# Substitutions in a nanobody against a DUF2249 protein

The target is a DUF2249 domain-containing protein from Dokdonella sp.

Target sequence: MIAVVMRDPAHAVSTPCEADEIDLRNLLAPEPLMRTLGLARQLPQGGGFTVLTPRWPHPLLAALTELGLRHHGQLLADGSARIRIERPLATFLPG

Starting nanobody, numbered sequentially along the chain: EVQLVESGGGLVQAGGSLRLSCVASGIISELDFAAWYRQPPGNERDWVATIFGSFKFYADSVKGRFTVSRDNAKNTLYLQMNSLEPEDTATYYCWDDDNKIWGQGTLVTVSS

Structure prediction before any mutation:
């Protein structure tokens, strides 16, 4: 649901969550695709971000899966999508 | 110094075909995340196609007619353009997302 959790201003200033929420809904193709792929490809292990895209991005999600990225999407009421994208922590070498 | 060089542009009649090439000059690049854009005369630059690893993405206006591909041994990105229409007239640019550089462009003119 759209209940907004207001972030503590001091916490919001000190956290990278602002960088994790990237609104691409006002951009024309290919910008949502190109920007998301660029960020996703360089995502460090354990890192993540959230994008909002103009619509459900079927081809993008296939590419994210091939990159080994975890993704979780929500279809929004206006047909746009909110996609959380994360690079899992690497499996540690046994030993 | 470091740049992308497009070639293969020219004058062609509607219904014809052209193959554009983009060679990375003076850099080491696999062109693994790269794209073609075009700028029609007097208009804004439009996206044409993107290659990302094994994935290829196309603008609706060219889907089915254009094919993007890559030859890693030659460090070259290609755009095969078939069934050309006058609306495809534009300067075509290569973009390398890994290095954040544009090519200089190659002009394609499609006559009716």

Every complex described here is a model, and every binding outcome is a prediction drawn from such models rather than a measurement.

## Round 1: D32→T and F52→I

The starting design is the first parent, the best design so far. Its D32, in CDR1, forms a salt bridge with target R41, while F52, in CDR2, rests against target L37, R41, A63 and L67.

The binder bearing both substitutions is predicted to engage the target less tightly than the parent does and is set aside. T32 hydrogen-bonds to R41, and I52 no longer reaches A63 or L67. Either the lost charge pairing or the reduced nonpolar coverage could account for the decline.

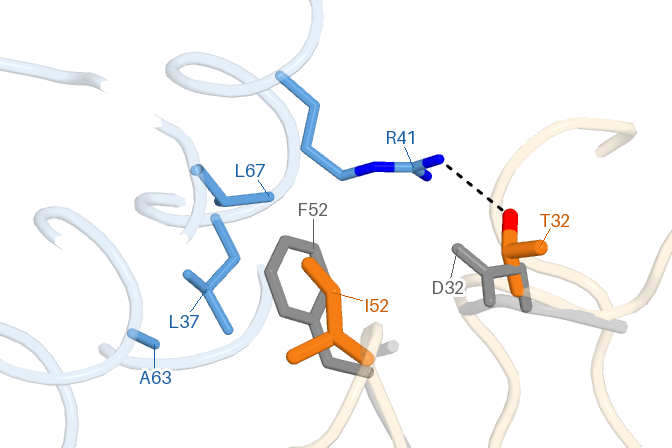
F52→I and D32→T near target L37, R41, A63 and L67, with old side chains in gray, new ones in orange and target residues in blue. Throughout, dashed lines are the polar contacts of just the one model drawn; some don't hold up in repeat predictions, and the text doesn't count them.

## Round 2: F57→L and D97→W

Binder F57, in CDR2, covers target L33, L37 and P59. D97, in CDR3, only grazes target M34 and G38.

Judged against the parent, the pair confers diminished predicted binding. W97 lies against target M34, R35 and G38, but L57 retains only L33. The added CDR3 surface apparently does not make up for the missing phenyl ring, or brings a cost of its own.

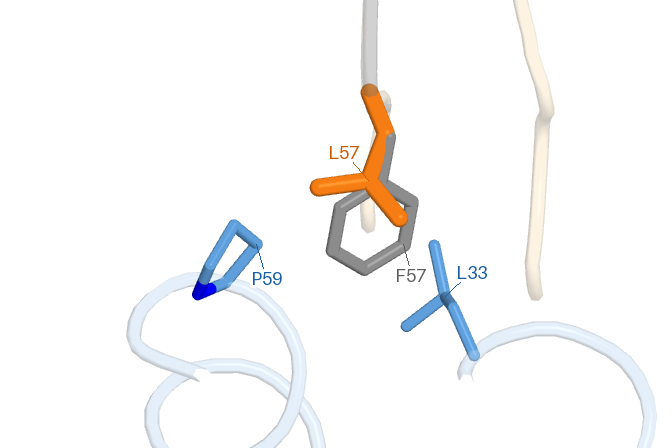
F57→L beside target L33 and P59, with the parent superimposed on the new pose.

## Round 3: F33→R and F57→M

Binder F33, in CDR1, contacts target M34, L37 and R41. It is replaced together with F57, the ring over target L33, L37 and P59.

The computed result is a large loss in affinity. R33 puts a positive charge close to target R41, and M57 holds only target L33. Repulsion probably compounds the loss of nonpolar contact.

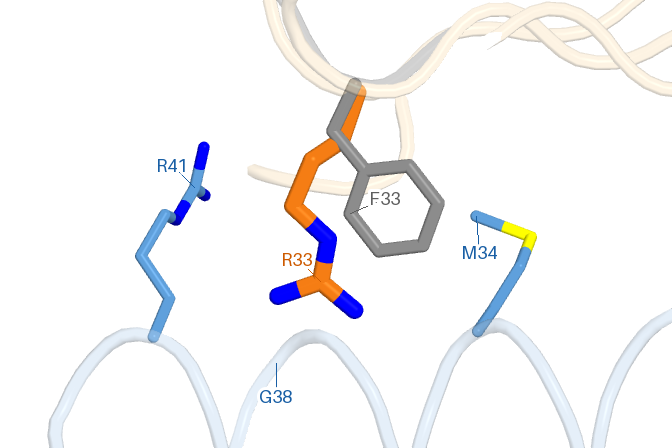
F33→R near target M34, G38 and R41, with the parent superimposed on the new pose.

## Round 4: A35→V and F55→Y

Binder A35, in CDR1, just brushes target M34. F55, in CDR2, lies along target A62, A63 and E66.

The predicted verdict is that the pair destabilizes binding. V35 makes fuller contact with M34 and Y55 keeps the same partners, so the contacts do not explain the decline.

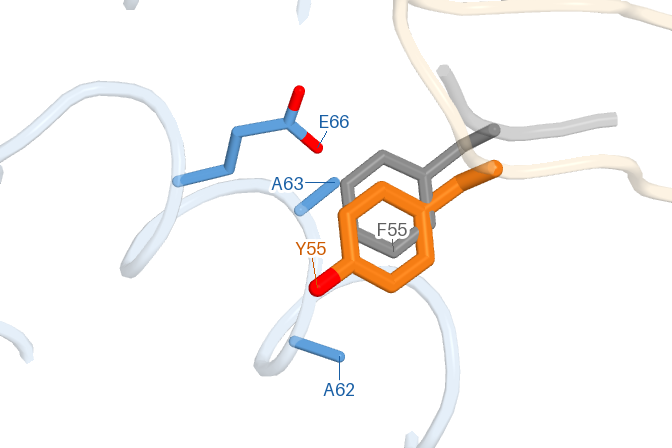
F55→Y beside target A62, A63 and E66.

## Round 5: F52→N and F57→I

Both CDR2 rings, F52 and F57, touch target L37. The first extends toward R41, A63 and L67, the second toward L33 and P59.

Introduced into the binder, these substitutions compromise the modelled affinity. N52 hydrogen-bonds to target R41, I57 keeps L33 and P59, and binder F55 exchanges target E66 for P59. Neither new side chain covers L37, and the hydrogen bond seems a poor return for uncovering that nonpolar surface.

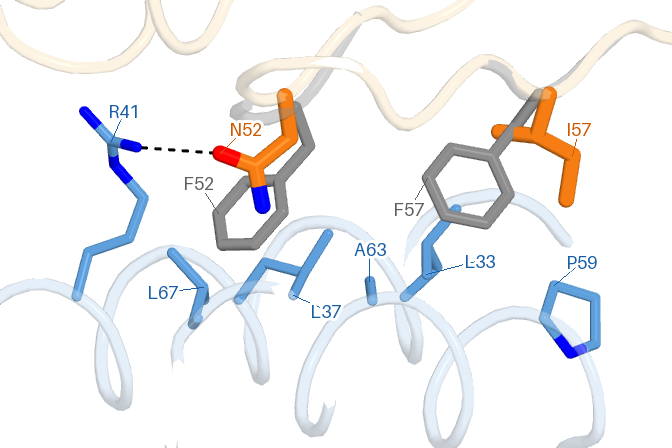
F52→N and F57→I among target L33, L37, R41, P59, A63 and L67, with the parent superimposed.

## Round 6: F55→I and D98→Y

Binder F55 meets target A62, A63 and E66, and D98, in CDR3, forms a salt bridge with target R41.

Carrying both substitutions, the binder is expected to bind much like the parent, which is retained. I55 keeps A63 and E66, while Y98 finds no lasting partner. Position 55 seems not to need a ring. The salt bridge may be dispensable here, perhaps because binder D32 also pairs with R41, though the two effects could simply cancel.

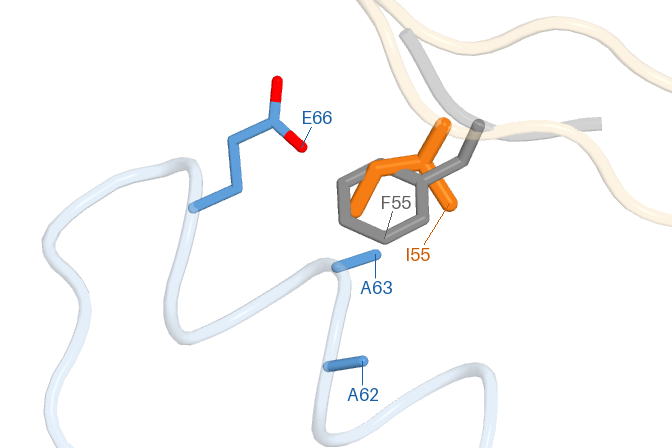
F55→I beside target A62, A63 and E66.

## Round 7: T50→D and F52→W

Binder T50, in CDR2, sits against target M34, near the F52 ring that spans target L37, R41, A63 and L67.

This variant is predicted to engage the target far less tightly than the parent does. Its placement is too uncertain for contacts to be read. A carboxylate beside methionine or an oversized indole could each disrupt the fit, but both explanations are conjecture.

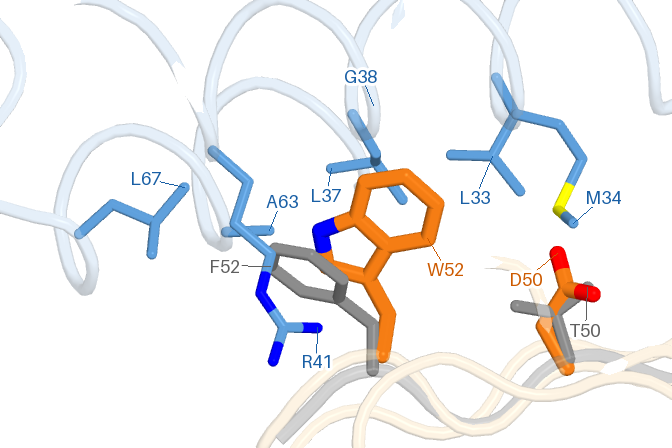
F52→W and T50→D superimposed on the parent's pose, near target M34, L37, R41 and L67.

## Round 8: D32→P and F52→Y

Binder D32 and F52 both meet target R41, the first through a salt bridge and the second through a ring that also touches L37, A63 and L67.

Against the parent, the substitutions confer weaker predicted binding. P32 touches R41 without a charge to offer. Y52 hydrogen-bonds to the target backbone at L37 and R41 but loses A63. Burying a hydroxyl costs it its water, so the new bonds may bring little net benefit, and proline may also constrain CDR1.

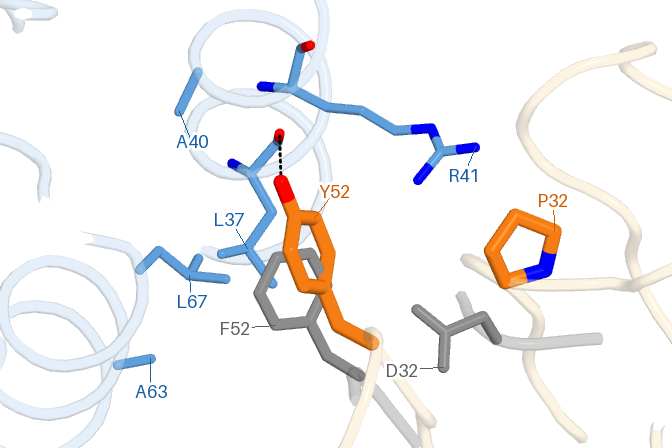
F52→Y and D32→P near target L37, A40, R41, A63 and L67.

## Round 9: T50→P and D98→S

Binder T50 contacts target M34, and D98 pairs with target R41.

The variant shows a large computed loss in affinity. P50 still touches M34 and S98 hydrogen-bonds to R41, but binder framework residue W47 loses target L33. Since round 6 tolerates losing the D98 bridge, suspicion falls on proline, which lacks a backbone hydrogen-bond donor and may distort the strand entering CDR2.

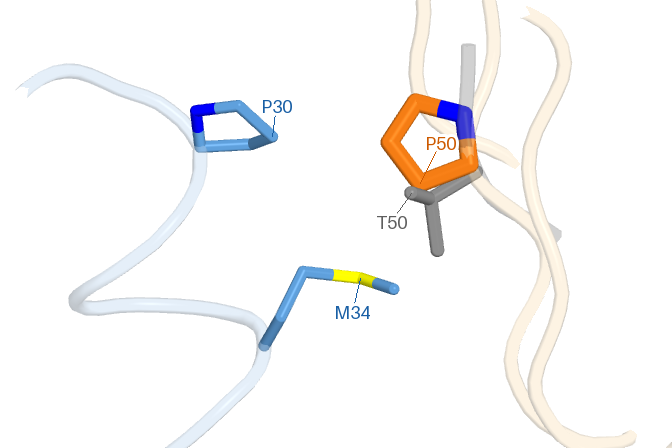
T50→P beside target P30 and M34.

## Round 10: D32→S and F57→A

Binder D32 supplies a salt bridge to target R41, and F57 covers target L33, L37 and P59.

The pair is predicted to destabilize binding, leaving the starting design as parent. S32 makes no persistent contact, and A57 only skims target L33. The small side chains probably leave both sites underfilled.

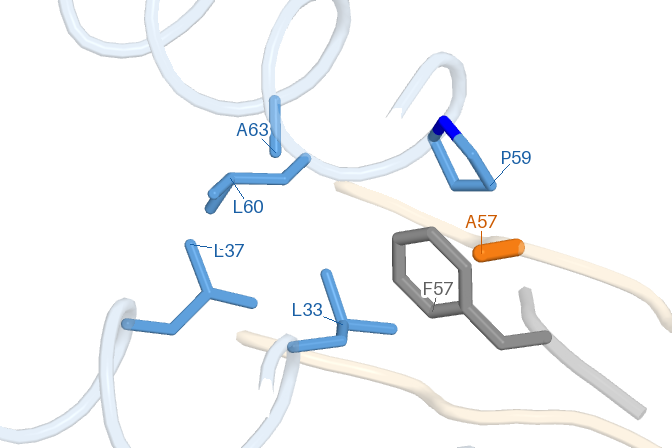
F57→A near target L33, L37, P59, L60 and A63.

## Round 11: F33→P and F55→L

Binder F33 touches target M34, L37 and R41, while F55 touches target A62, A63 and E66.

With these substitutions, predicted affinity is roughly conserved, and the parent stays. P33 keeps only M34, and L55 meets A63, E66 and L67. Binder F52 gains target M34 and G38 while releasing L67, and the D98 salt bridge disappears. This repacking may offset the losses.

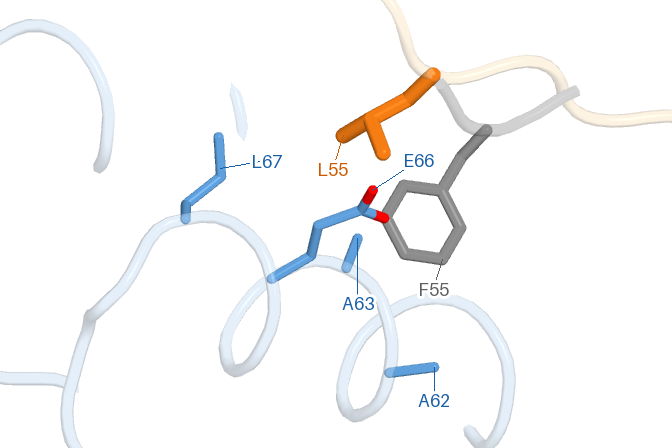
F55→L beside target A62, A63, E66 and L67.

## Round 12: G53→E and D97→R

Binder G53, in CDR2, has no regular target partner, and D97 only grazes target M34 and G38.

Carrying both substitutions, the binder is predicted to bind better and becomes the new parent. R97 forms a salt bridge with target E31 and lies along M34, although it also approaches the positive R35. E53 lightly touches target R41 and L67. Meanwhile, binder D32 loses its salt bridge, F33 loses target L37 and W47 loses target L33. Replacing an acid with a base near E31 plausibly outweighs these losses, but E53 may contribute too.

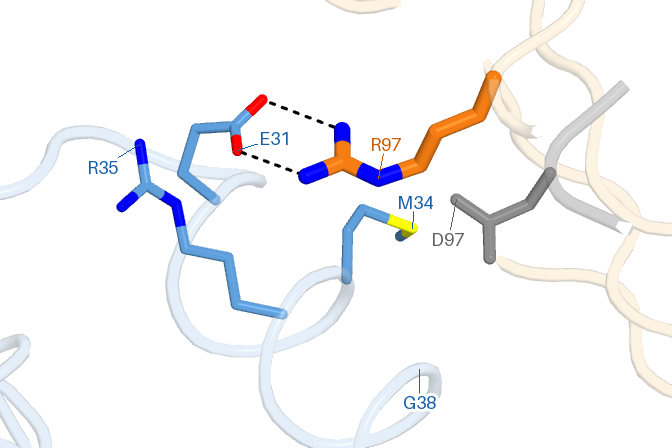
D97→R among target E31, M34, R35 and G38.

## Round 13: F52→G and D98→W

In the new parent, F52 rests on target L37 and R41, and D98 forms a salt bridge with R41.

The variant is expected to engage the target far less tightly than this parent does. No reliable bound arrangement emerges. Glycine presumably leaves a hollow over L37, while tryptophan exchanges a complementary charge for bulk.

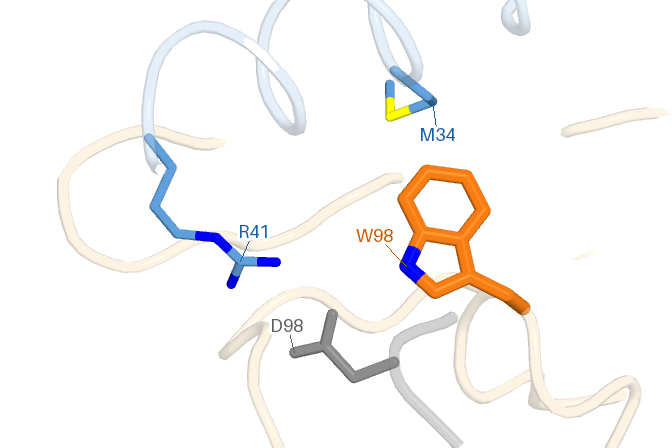
D98→W superimposed on the parent's pose, near target M34 and R41.

## Round 14: F33→N and R97→Y

Binder F33 and R97 both contact target M34, and R97 also pairs with target E31.

Judged against the parent, the substitutions diminish predicted binding. N33 has no steady partner, Y97 keeps M34 without the salt bridge, and binder D98 loses its bridge to R41. New contacts from binder W47, F52 and E53 apparently fail to compensate. The result fits a useful charge at position 97 without isolating it.

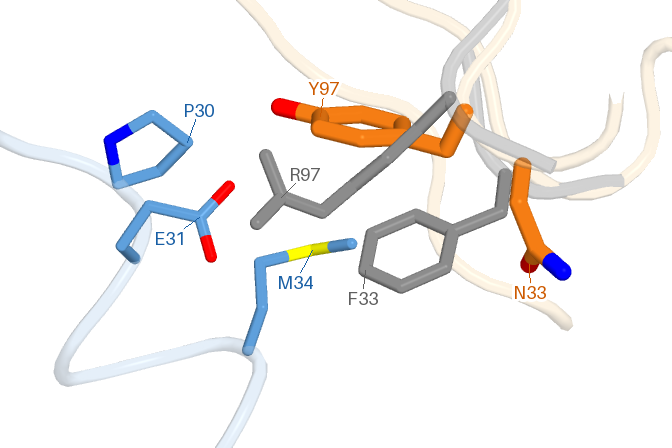
R97→Y and F33→N near target P30, E31 and M34, with the parent superimposed.

## Round 15: F33→L and F55→M

Here binder F33 touches target M34, and F55 lies against target A63, E66 and L67.

The modelled outcome is a large loss in affinity. Yet L33 of the binder reaches both M34 and R41, M55 keeps the same partners, and binder W47 and F52 gain target A29 and L67, respectively. The contacts leave this result unexplained.

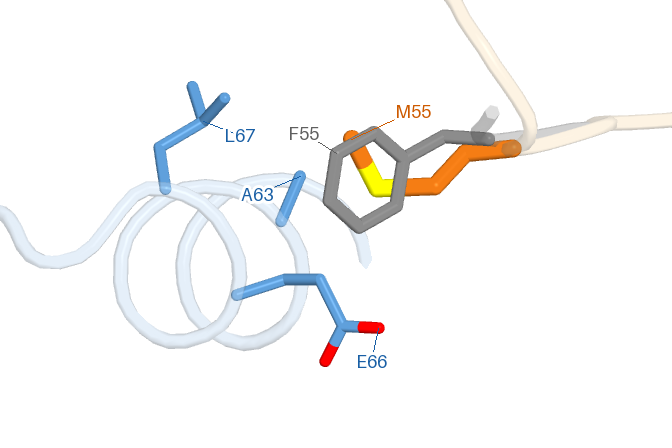
F55→M beside target A63, E66 and L67.

## Round 16: S54→R and F55→L

Binder S54, in CDR2, makes no sustained target contact. Its neighbor F55 meets target A63, E66 and L67.

The pair is predicted to stabilize binding, and the variant becomes the parent. R54 hydrogen-bonds to the backbone of target E66, and L55 preserves the ring's contacts. Binder F52 regains target L67, while F57 releases P59. The added hydrogen bond and a closer fit around L67 are plausible causes, though neither substitution is tested alone.

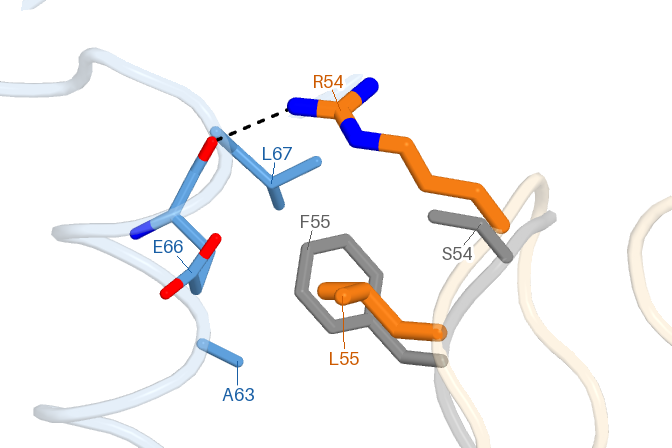
F55→L and S54→R beside target A63, E66 and L67.

## Round 17: E53→D and D98→Y

Binder E53 lightly touches target R41 and L67, and D98 forms a salt bridge with R41.

Introduced together, the substitutions compromise predicted affinity. The shorter D53 only grazes R41, and Y98 has no lasting contact, although binder D32 recovers its bridge to R41. Because D98→Y is part of a neutral pair in round 6, the cost may lie in shortening E53, or in a greater dependence on D98 in this parent.

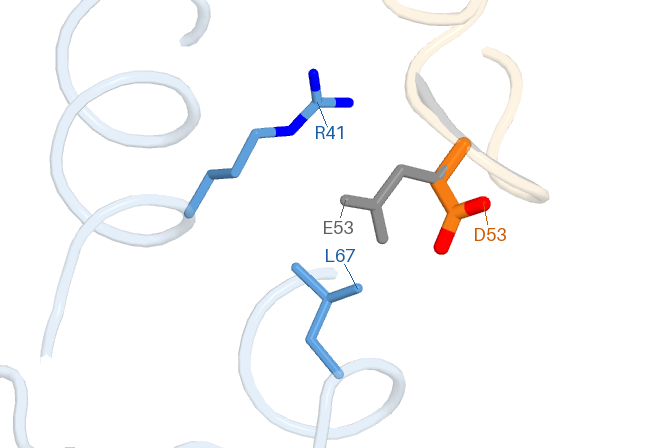
E53→D near target R41 and L67.

## Round 18: F52→Y and F57→M

Binder F52 now covers target L37, R41 and L67, and F57 covers target L33, L37 and A63.

Carrying both substitutions, the binder is predicted to bind far worse than the parent. Y52 again hydrogen-bonds to the target backbone at L37 and R41, binder E53 gains a salt bridge to R41, and F33 regains L37. M57, however, keeps only L37. As in round 3, methionine covers less than the ring does, and the polar gains seem unable to repay that loss.

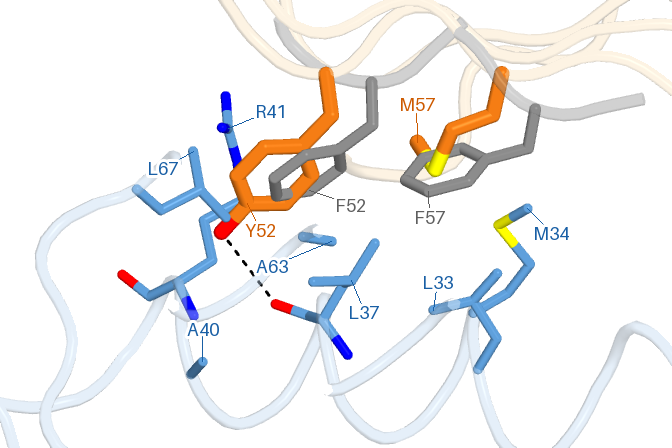
F52→Y and F57→M among target L33, M34, L37, R41, A63 and L67.

## The resulting design

The best design comes from round 16 and carries G53→E, S54→R, F55→L and D97→R. It is predicted to bind far better than the starting nanobody, with a confidently modelled interface.

Final sequence: EVQLVESGGGLVQAGGSLRLSCVASGIISELDFAAWYRQPPGNERDWVATIFERLKFYADSVKGRFTVSRDNAKNTLYLQMNSLEPEDTATYYCWDRDNKIWGQGTLVTVSS

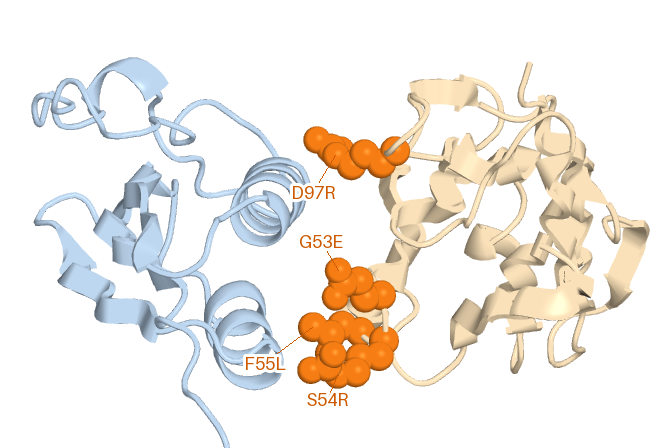
The final complex, with the target in pale blue, the binder in pale orange and side chains that differ from the start as orange spheres.

## What the target wants from a binder

The predictions favor nonpolar coverage of the helical surface formed by target L33, M34, L37, A63 and L67. Phenylalanine at binder positions 52 and 57 appears central, since every variant replacing either fares worse, although always with a second substitution. Binder F33 and T50 cover M34, and W47 meets the target's loop residue P30. Position 55 accommodates leucine or isoleucine, whereas variants with tyrosine or methionine there decline for unclear reasons.

Around this core, the models favor long, charged side chains: binder R97 toward target E31, R54 toward the E66 backbone, and E53 near R41, which also pairs with D98. They disfavor variants with a positive charge at binder position 33, aspartate or proline at 50, or smaller side chains at 52 and 57. Extra hydrogen bonds do not rescue predicted binding where the core loses its coverage.